# Nanobody variants against a heme-degrading domain protein

The starting design is a nanobody that sits across helices near both ends of the target's chain and reaches onto the adjoining loops. The target is a heme-degrading domain-containing protein from Alphaproteobacteria. All structures and binding effects here are computed, not measured.

Target: MTPTIETVKAEETALHIPTFHYDFAWKLGSLIRQKAAEQHHPVGIEIRHANDVVFATLLPGATIDNFGWTRRKCAVVHRFHRSSLRVRLEAEAKGYDFNAKFGLPVADYVASGGGFPLILREGTLVGSVAVSGLPDVQDHALIVESLRELLGN

Starting design: QVQLVESGGGLVQPGGSLRLSCAASGFPFFKFYMNWVRQPPGKGLEWVSDIASSGSLTTYADSVEGRFTIIRDNDKKMVYLQMTSLKTEDTAVYYCARGFVPSDPEEIEKLLAYEGQGTQVTVSS

Here is the predicted structure of the unmutated complex.
């Protein structure tokens, strides 16, 4: 299925988390790593509590450059309270250059799928999770599949 | 409807072994992270162990690591807890649970949906 703005919005709402603490970050990051490793995906994975990294790893075949991407995807999540895929799809639907429209440096922000907000069920954004190393829809899907398993959705 | 049915508990001496079983039905078991939690007498819930849907990623509470093994059989929709070297402090009612369960006792009640009655493990001489 090709993601749409509507399907990505529905995913974000359905995957609000019941709590956030570092056990949750560890289990989410480890599950993403397991799913990526099973498919031999050369990805980087990063989870942030607010602006601070609390989980980071590179799978075989990934490079340090992947953390440049995960950092910039997380920055988009924190700025817009949305997945970086949704931000990309919104920019495409309305026909604007994301970085130019919002005055955001390309060195710090990227509208590419694979960043996802960690939002408590009451609506508070507490962090973010990002994956880099695949086509952006696949980076996004890896996060969504892992959250669905962990949350029982 | 979702059902989790725990069994295999009993009375055992310190140093003994037991294997707990959890039969799952009414949901797509193969998609779910699964857990064992326990409630010692007069105390709150304590997370024990979990296992990812594939069966290959497991974690354990420090108090049981090296003594307990969590296993799942997706074809039979079963989760097991193999317990060895049992201690008196392992005495508790044991429950299985689906999805994420935090290790913080205050958080467990927000997340844990009891679908089963649990199974009693008593370790005493």
């Amino acid at each position: 299925m090709t993601p749409t703005i509507e399907t990505v919005k529905a995913e974000e709402t359905a995957l609000h988390i019941p709590t956030f603490h570092y056990d949750f970050a560890w289990k989410l990051g480890s599950l993403i790593r397991q799913k990526a490793a099973e498919q031999h995906h050369p990805v980087g994975i990063e989870i942030r509590h607010a602006n601070d990294v609390v989980f980071a790893t590179l799978l075989p075949g990934a490079t340090i450059d992947n953390f440049g991407w995960t950092r910039r995807k997380c920055a988009v999540v924190h700025r817009f309270h949305r997945s970086s895929l949704r931000v990309r799809l919104e920019a495409e639907a309305k026909g604007y250059d994301f970085n130019a429209k919002f005055g955001l440096p390309v060195a710090d922000y990227v509208a590419s799928g694979g960043g996802f907000p960690l939002i408590l069920r009451e609506g508070t954004l507490v962090g973010s999770v990002a994956v880099s190393g695949l086509p952006d829809v696949q980076d996004h899907a890896l996060i969504v599949e892992s959250l669905r398993e962990l949350l029982g959705n | 409807q979702v059902q989790l049915v725990e069994s295999g508990g009993g009375l055992v001496q310190p140093g003994g072994s037991l294997r707990l079983s959890c039969a799952a039905s009414g949901f797509p078991f193969f998609k779910f992270y699964m857990n064992w939690v326990r409630q010692p007498p007069g105390k709150g819930l304590e997370w024990v162990s979990d296992i990812a849907s594939s069966g290959s990623l497991t974690t354990y509470a420090d108090s049981v690591e090296g003594r307990f093994t969590i296993i799942r059989d997706n074809d039979k929709k079963m989760v097991y807890l193999q317990m060895t070297s049992l201690k008196t402090e392992d005495t508790a009612v044991y429950y299985c649970a689906r999805g994420f369960v935090p290790s913080d006792p205050e958080e467990i009640e927000k997340l844990l949906a009891y679908e089963g009655q649990g199974t009693q493990v008593t370790v005493s001489s």

Numbering is sequential along each chain, with no antibody scheme. The binder's Phe100 lies against target Thr19, Phe24, Lys27 and Leu150, and its Tyr33 covers target Leu31, Glu149 and Leu150. Around them, binder Asp50 pairs with target Lys27, Ser53 hydrogen-bonds to target Glu149, and the binder's Ser54, Ser56 and Leu57 gather around target Gln34. This design is the first running best.

1. Changing serine 56 to threonine and leucine 57 to aspartate is predicted to lower binding sharply. Ser56 hydrogen-bonds to target Gln34 and Leu57 rests on target Ser30 and Gln34, but the variant cannot be placed reliably. A carboxylate is probably costly where leucine covers the helix, although the branched threonine may contribute.

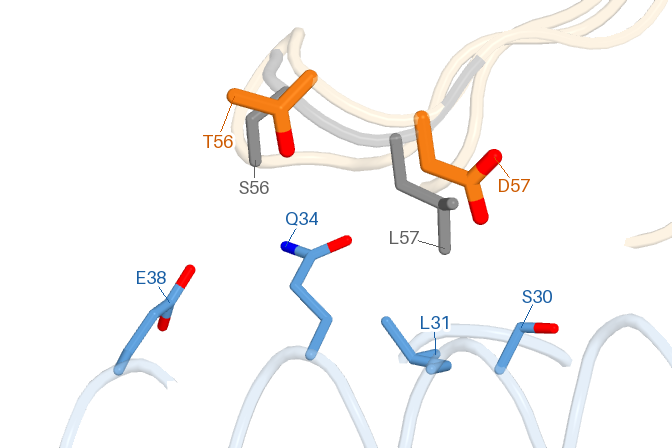
Leucine 57 to aspartate and serine 56 to threonine by target Ser30, Leu31 and Gln34, with old side chains gray, new ones orange and target residues blue. Throughout, dashed lines are the polar contacts of just the one model drawn; the discussion ignores those that don't recur across predictions.

2. For tyrosine 33 to phenylalanine with leucine 111 to isoleucine, the model expects binding to hold. Phe33 keeps the ring's contacts with target Leu31, Glu149 and Leu150, so the hydroxyl seems dispensable. Ile111 gives up target Pro18 and only grazes target Thr19. The starting design remains the running best.

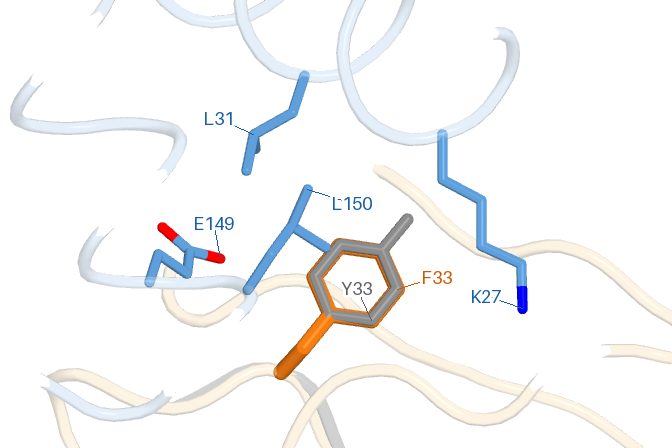
Tyrosine 33 to phenylalanine among target Leu31, Glu149 and Leu150.

3. Honestly, the mutant with aspartate 50 to serine and serine 56 to arginine looks like a large step backward in the prediction. Its placement is uncertain. Serine cannot replace Asp50's salt bridge to target Lys27, and arginine puts a long cation where Ser56 bonds to target Gln34. Either could be responsible.

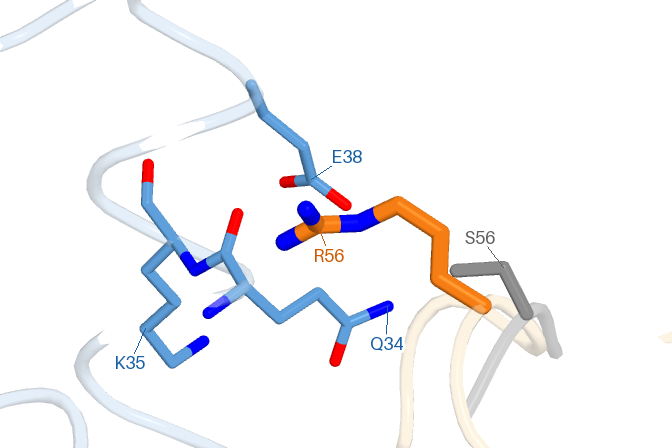
Serine 56 to arginine by target Gln34, Lys35 and Glu38, with the variant laid onto the earlier pose.

4. Changing lysine 31 to asparagine and glutamate 107 to lysine is predicted to lower binding. Binder position 31 only brushes target Glu149 either way. Lys107 loses glutamate's hydrogen bond to target Thr19, and binder Leu111 comes off target Pro18. The charge reversal is the likelier cause, since lysine cannot stand in as a hydrogen-bond acceptor.

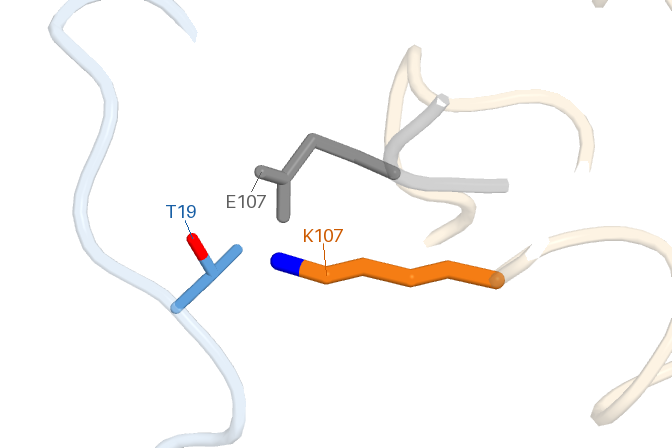
Glutamate 107 to lysine beside target Thr19, with the old binder laid onto the new pose.

5. For serine 53 to proline with isoleucine 108 to leucine, the model expects binding to fall steeply. Ser53 holds target Glu149 through both backbone and side chain, while Ile108 has no lasting contact. The variant finds no dependable pose, plausibly because proline has neither an amide hydrogen nor a hydroxyl to offer.

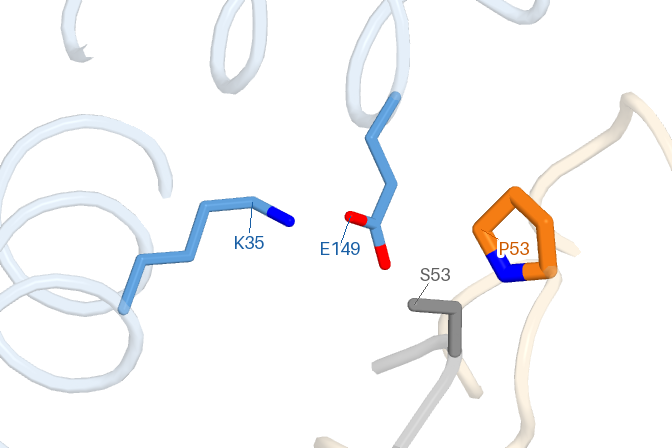
Serine 53 to proline near target Lys35 and Glu149.

6. The mutant with phenylalanine 100 to isoleucine and leucine 111 to tyrosine looks like a major setback in the model, which cannot dock it with confidence. Phe100 fills the patch around target Phe24 and bonds backbone to backbone with target Leu150. Isoleucine may fill that space poorly, though a bulkier residue at Leu111's contact with target Pro18 could also hurt.

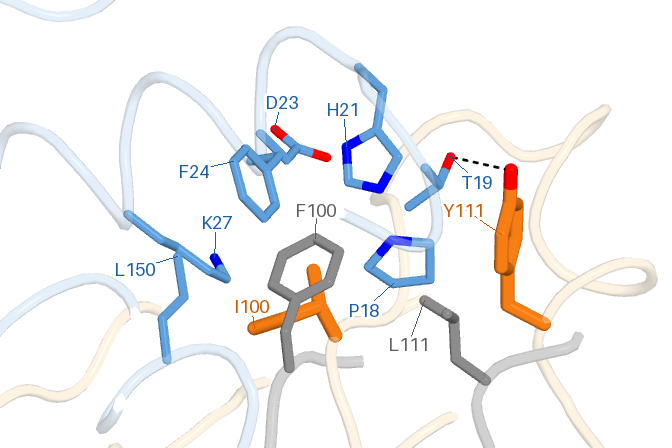
Phenylalanine 100 to isoleucine and leucine 111 to tyrosine, with target Pro18, Phe24, Lys27 and Leu150.

7. Changing phenylalanine 100 to tyrosine and serine 103 to arginine is predicted to raise binding. Tyr100 keeps the backbone bond and the packing against target Phe24, Lys27 and Leu150, and adds a hydrogen bond to target Asp23. Where Ser103 only skims that aspartate, Arg103 forms a salt bridge, despite lying near the positive target Lys27. Engaging Asp23 probably explains the gain, and both edits enter the running best.

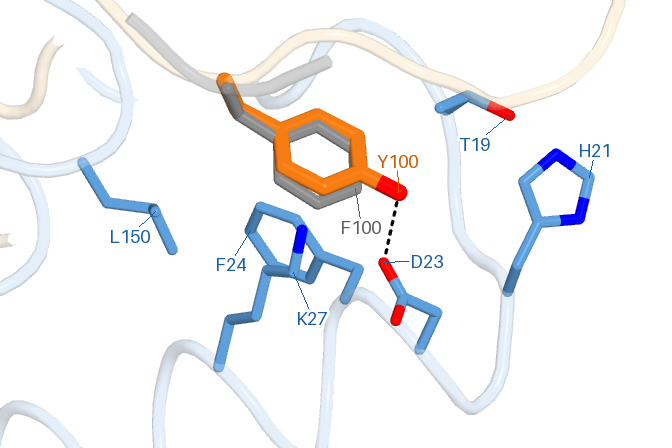
Phenylalanine 100 to tyrosine among target Asp23, Phe24, Lys27 and Leu150.

8. For lysine 31 to asparagine with alanine 52 to arginine, the model expects a large fall in binding. Binder position 31 stays marginal. Unlike the scarcely engaged alanine, Arg52 lies against target Leu31 and forms salt bridges with target Glu38 and Glu149. But it also approaches target Lys35, and hydrogen bonds from Ser54 to target Gln34 and Glu107 to target His21 disappear. Crowding and repulsion may outweigh the new pairings.

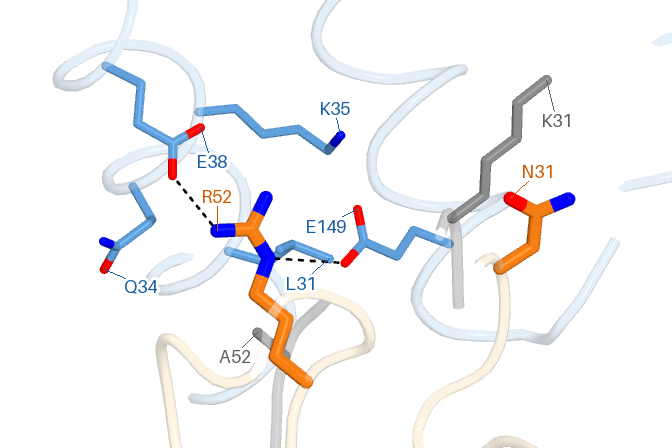
Alanine 52 to arginine and lysine 31 to asparagine, with target Lys35, Glu38 and Glu149.

9. The mutant with phenylalanine 32 to asparagine and tyrosine 33 to aspartate looks far weaker in the prediction, and has no trustworthy pose. It lacks the rings that meet target Gly152 and the surface around target Leu31 and Leu150. Asp33 would also bring negative charge beside target Glu149, a likely penalty.

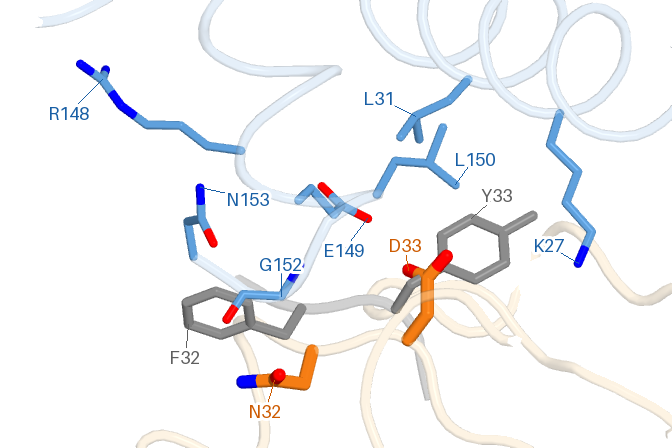
Tyrosine 33 to aspartate and phenylalanine 32 to asparagine, with target Leu31, Glu149 and Gly152.

10. Changing leucine 57 to histidine and threonine 59 to glutamine is expected to lower binding greatly. Leu57 spans target Ser30, Leu31 and Gln34, whereas histidine keeps only Gln34. Gln59 makes fuller contact with target Lys27, and new hydrogen bonds link Ser54 to target Glu38 and the Val101 backbone to target Lys27. These gains apparently fail to make up for the leucine's nonpolar cover.

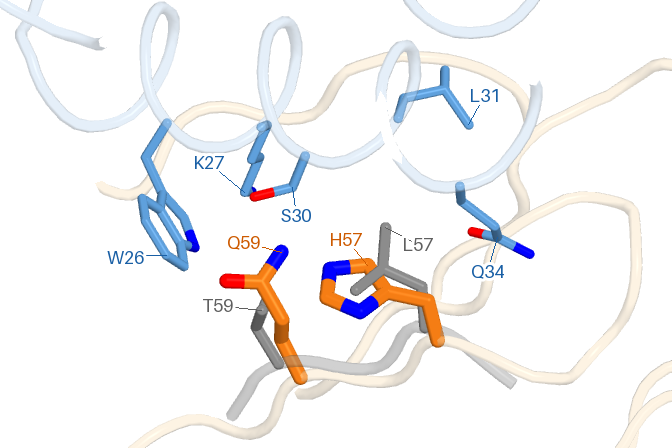
Leucine 57 to histidine and threonine 59 to glutamine along target Lys27, Ser30, Leu31 and Gln34.

11. For tyrosine 100 to phenylalanine with leucine 112 to phenylalanine, the model expects binding to stay about level. Phe100 loses the hydrogen bond to target Asp23 but stays seated, and binder position 112 has no steady contact either way. This suggests that Arg103 supplies more of round 7's gain than the hydroxyl does. The running best keeps Tyr100 and Leu112.

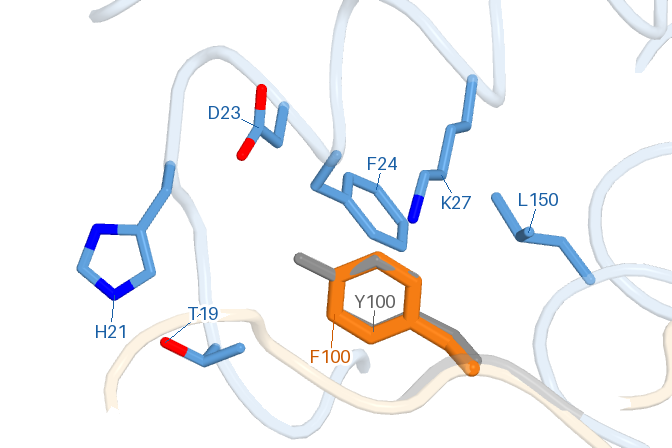
Tyrosine 100 to phenylalanine among target Thr19, Asp23, Phe24 and Leu150.

12. Honestly, the mutant with leucine 57 to valine and arginine 103 to lysine looks like a big step backward in predicted binding. The shorter valine reaches target Gln34 but no longer target Ser30 or Leu31. Lys103 touches target Asp23 without arginine's salt bridge, and Glu107 loses its bond to target Thr19. Both swaps preserve chemical character, so reach and shape seem to matter.

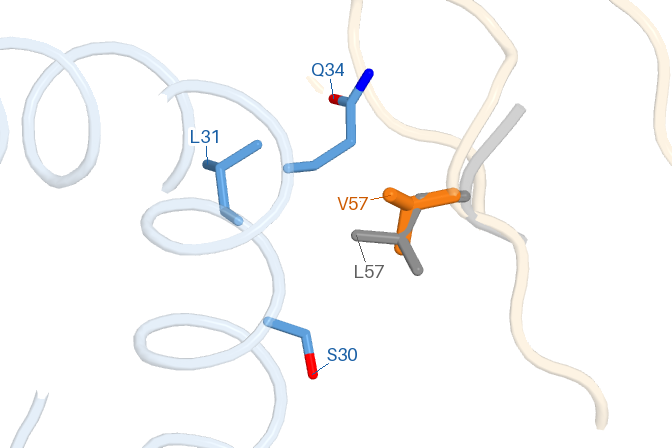
Leucine 57 to valine beside target Ser30, Leu31 and Gln34.

13. Changing tyrosine 100 to phenylalanine and arginine 103 to proline is predicted to lower binding. Pro103 leans on target His21, but neither edited residue now bonds to target Asp23, and Glu107 loses its hydrogen bonds to target Thr19 and His21. Because Phe100 is tolerated in round 11, the edit at 103 is the probable cause.

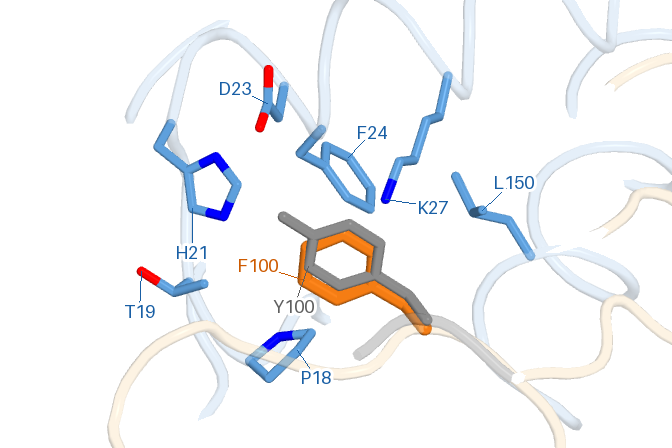
Tyrosine 100 to phenylalanine with target His21, Asp23, Phe24 and Lys27.

14. For serine 53 to lysine with tyrosine 100 to lysine, the model expects binding to fall sharply. No convincing complex emerges. Lys100 would replace the ring against target Phe24 with a charge next to target Lys27. Lys53, though opposite in charge to target Glu149, is probably too long to reproduce serine's close hydrogen bonding.

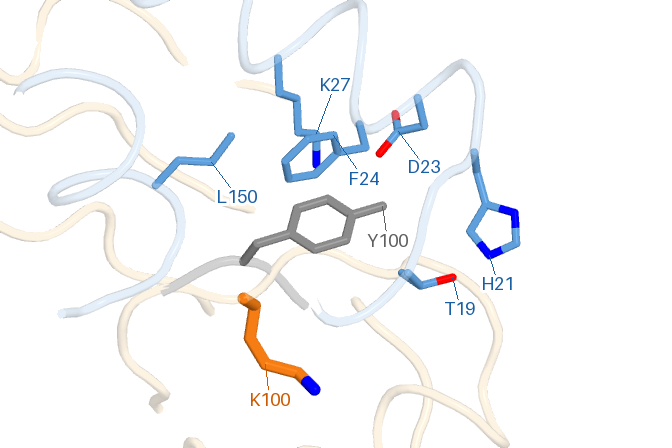
Tyrosine 100 to lysine by target Asp23, Phe24 and Lys27, with the variant laid onto the earlier pose.

15. The mutant with phenylalanine 32 to isoleucine and tyrosine 33 to leucine looks like a large improvement in the prediction. Ile32 keeps target Gly152 and adds target Asn153. Leu33 gives up target Leu31 and Leu150 but stays against target Glu149, now with a hydrogen bond between their backbones. Thr59 gains a bond to target Lys27, and Tyr100 meets target Thr19. The smaller side chains may let the binder settle closer. Both join the running best, and their contributions cannot be separated.

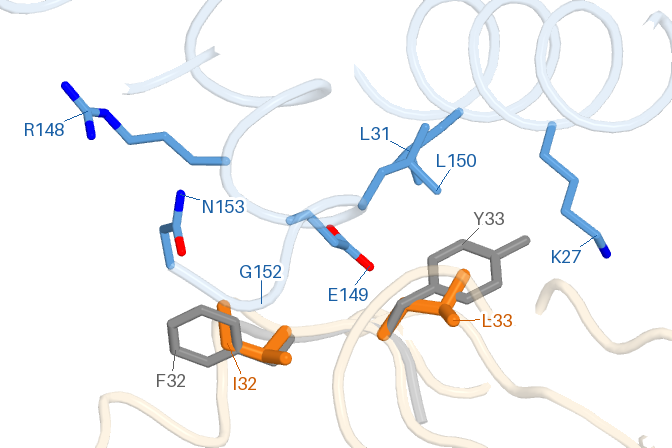
Phenylalanine 32 to isoleucine and tyrosine 33 to leucine, with target Glu149, Leu150, Gly152 and Asn153.

16. Changing glutamate 107 to aspartate and alanine 113 to proline is predicted to leave binding intact. The shorter acid keeps a hydrogen bond to target His21 but loses the one to target Thr19, and binder position 113 stays out of steady contact. Added contacts from the Leu33 backbone to target Glu149 and from Arg103 to target Asp23 may compensate. Neither edit is carried forward.

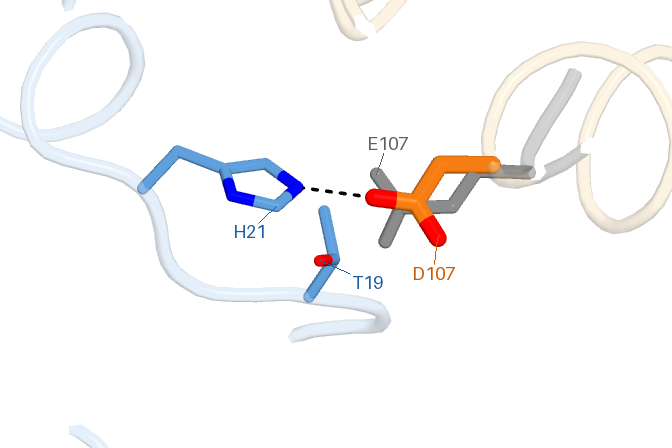
Glutamate 107 to aspartate beside target Thr19 and His21.

17. For serine 53 to leucine with glutamate 107 to arginine, the model expects binding to drop heavily, and the pose is unresolved. Leucine lacks the hydroxyl that bonds to target Glu149, and arginine cannot accept hydrogen bonds from target Thr19 and His21 as a carboxylate can. Either loss could account for the result.

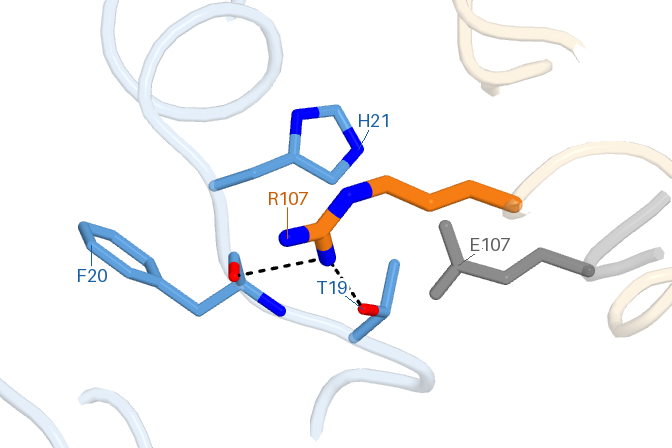
Glutamate 107 to arginine beside target Thr19, Phe20 and His21.

The best design overall comes from round 15 and differs from the start by Ile32, Leu33, Tyr100 and Arg103. It is predicted to bind far better than the starting design, with a confidently modelled interface.

Final design: QVQLVESGGGLVQPGGSLRLSCAASGFPFFKILMNWVRQPPGKGLEWVSDIASSGSLTTYADSVEGRFTIIRDNDKKMVYLQMTSLKTEDTAVYYCARGYVPRDPEEIEKLLAYEGQGTQVTVSS

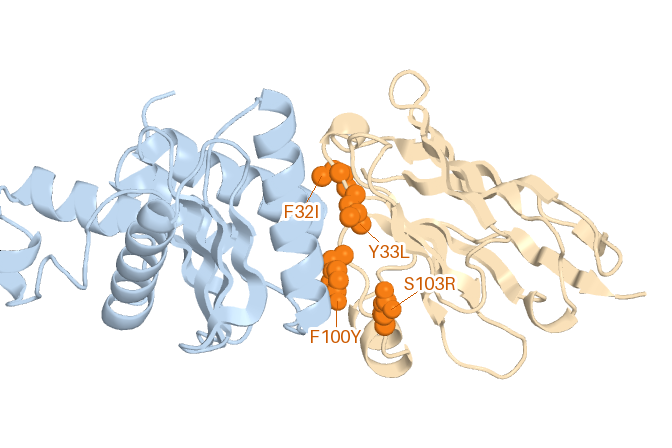
The whole final complex, with the target pale blue, the binder pale orange and side chains that differ from the start as orange spheres.

Against this target, the predictions favor an aromatic ring at binder position 100, either phenylalanine or tyrosine, seated against target Phe24, Lys27 and Leu150. They favor arginine at 103 to pair with target Asp23, and an acid at 107 facing target Thr19 and His21. At the target's C-terminal end, isoleucine and leucine together at binder positions 32 and 33 do much better than the aromatic pair, with a backbone bond to target Glu149.

The favored designs also keep Asp50 opposite target Lys27, Ser53 on target Glu149, and Ser54, Ser56 and a full-length Leu57 around target Gln34. Because the edits come in pairs, the warnings for single positions are inferences. The predictions argue against a bulky cation at 52 or 56, replacing serine at 53, a shorter or polar residue at 57, an acid at 33, a nonaromatic residue at 100 and positive charge at 107. Extra salt bridges or hydrogen bonds do not guarantee better predicted binding when existing contacts are disturbed.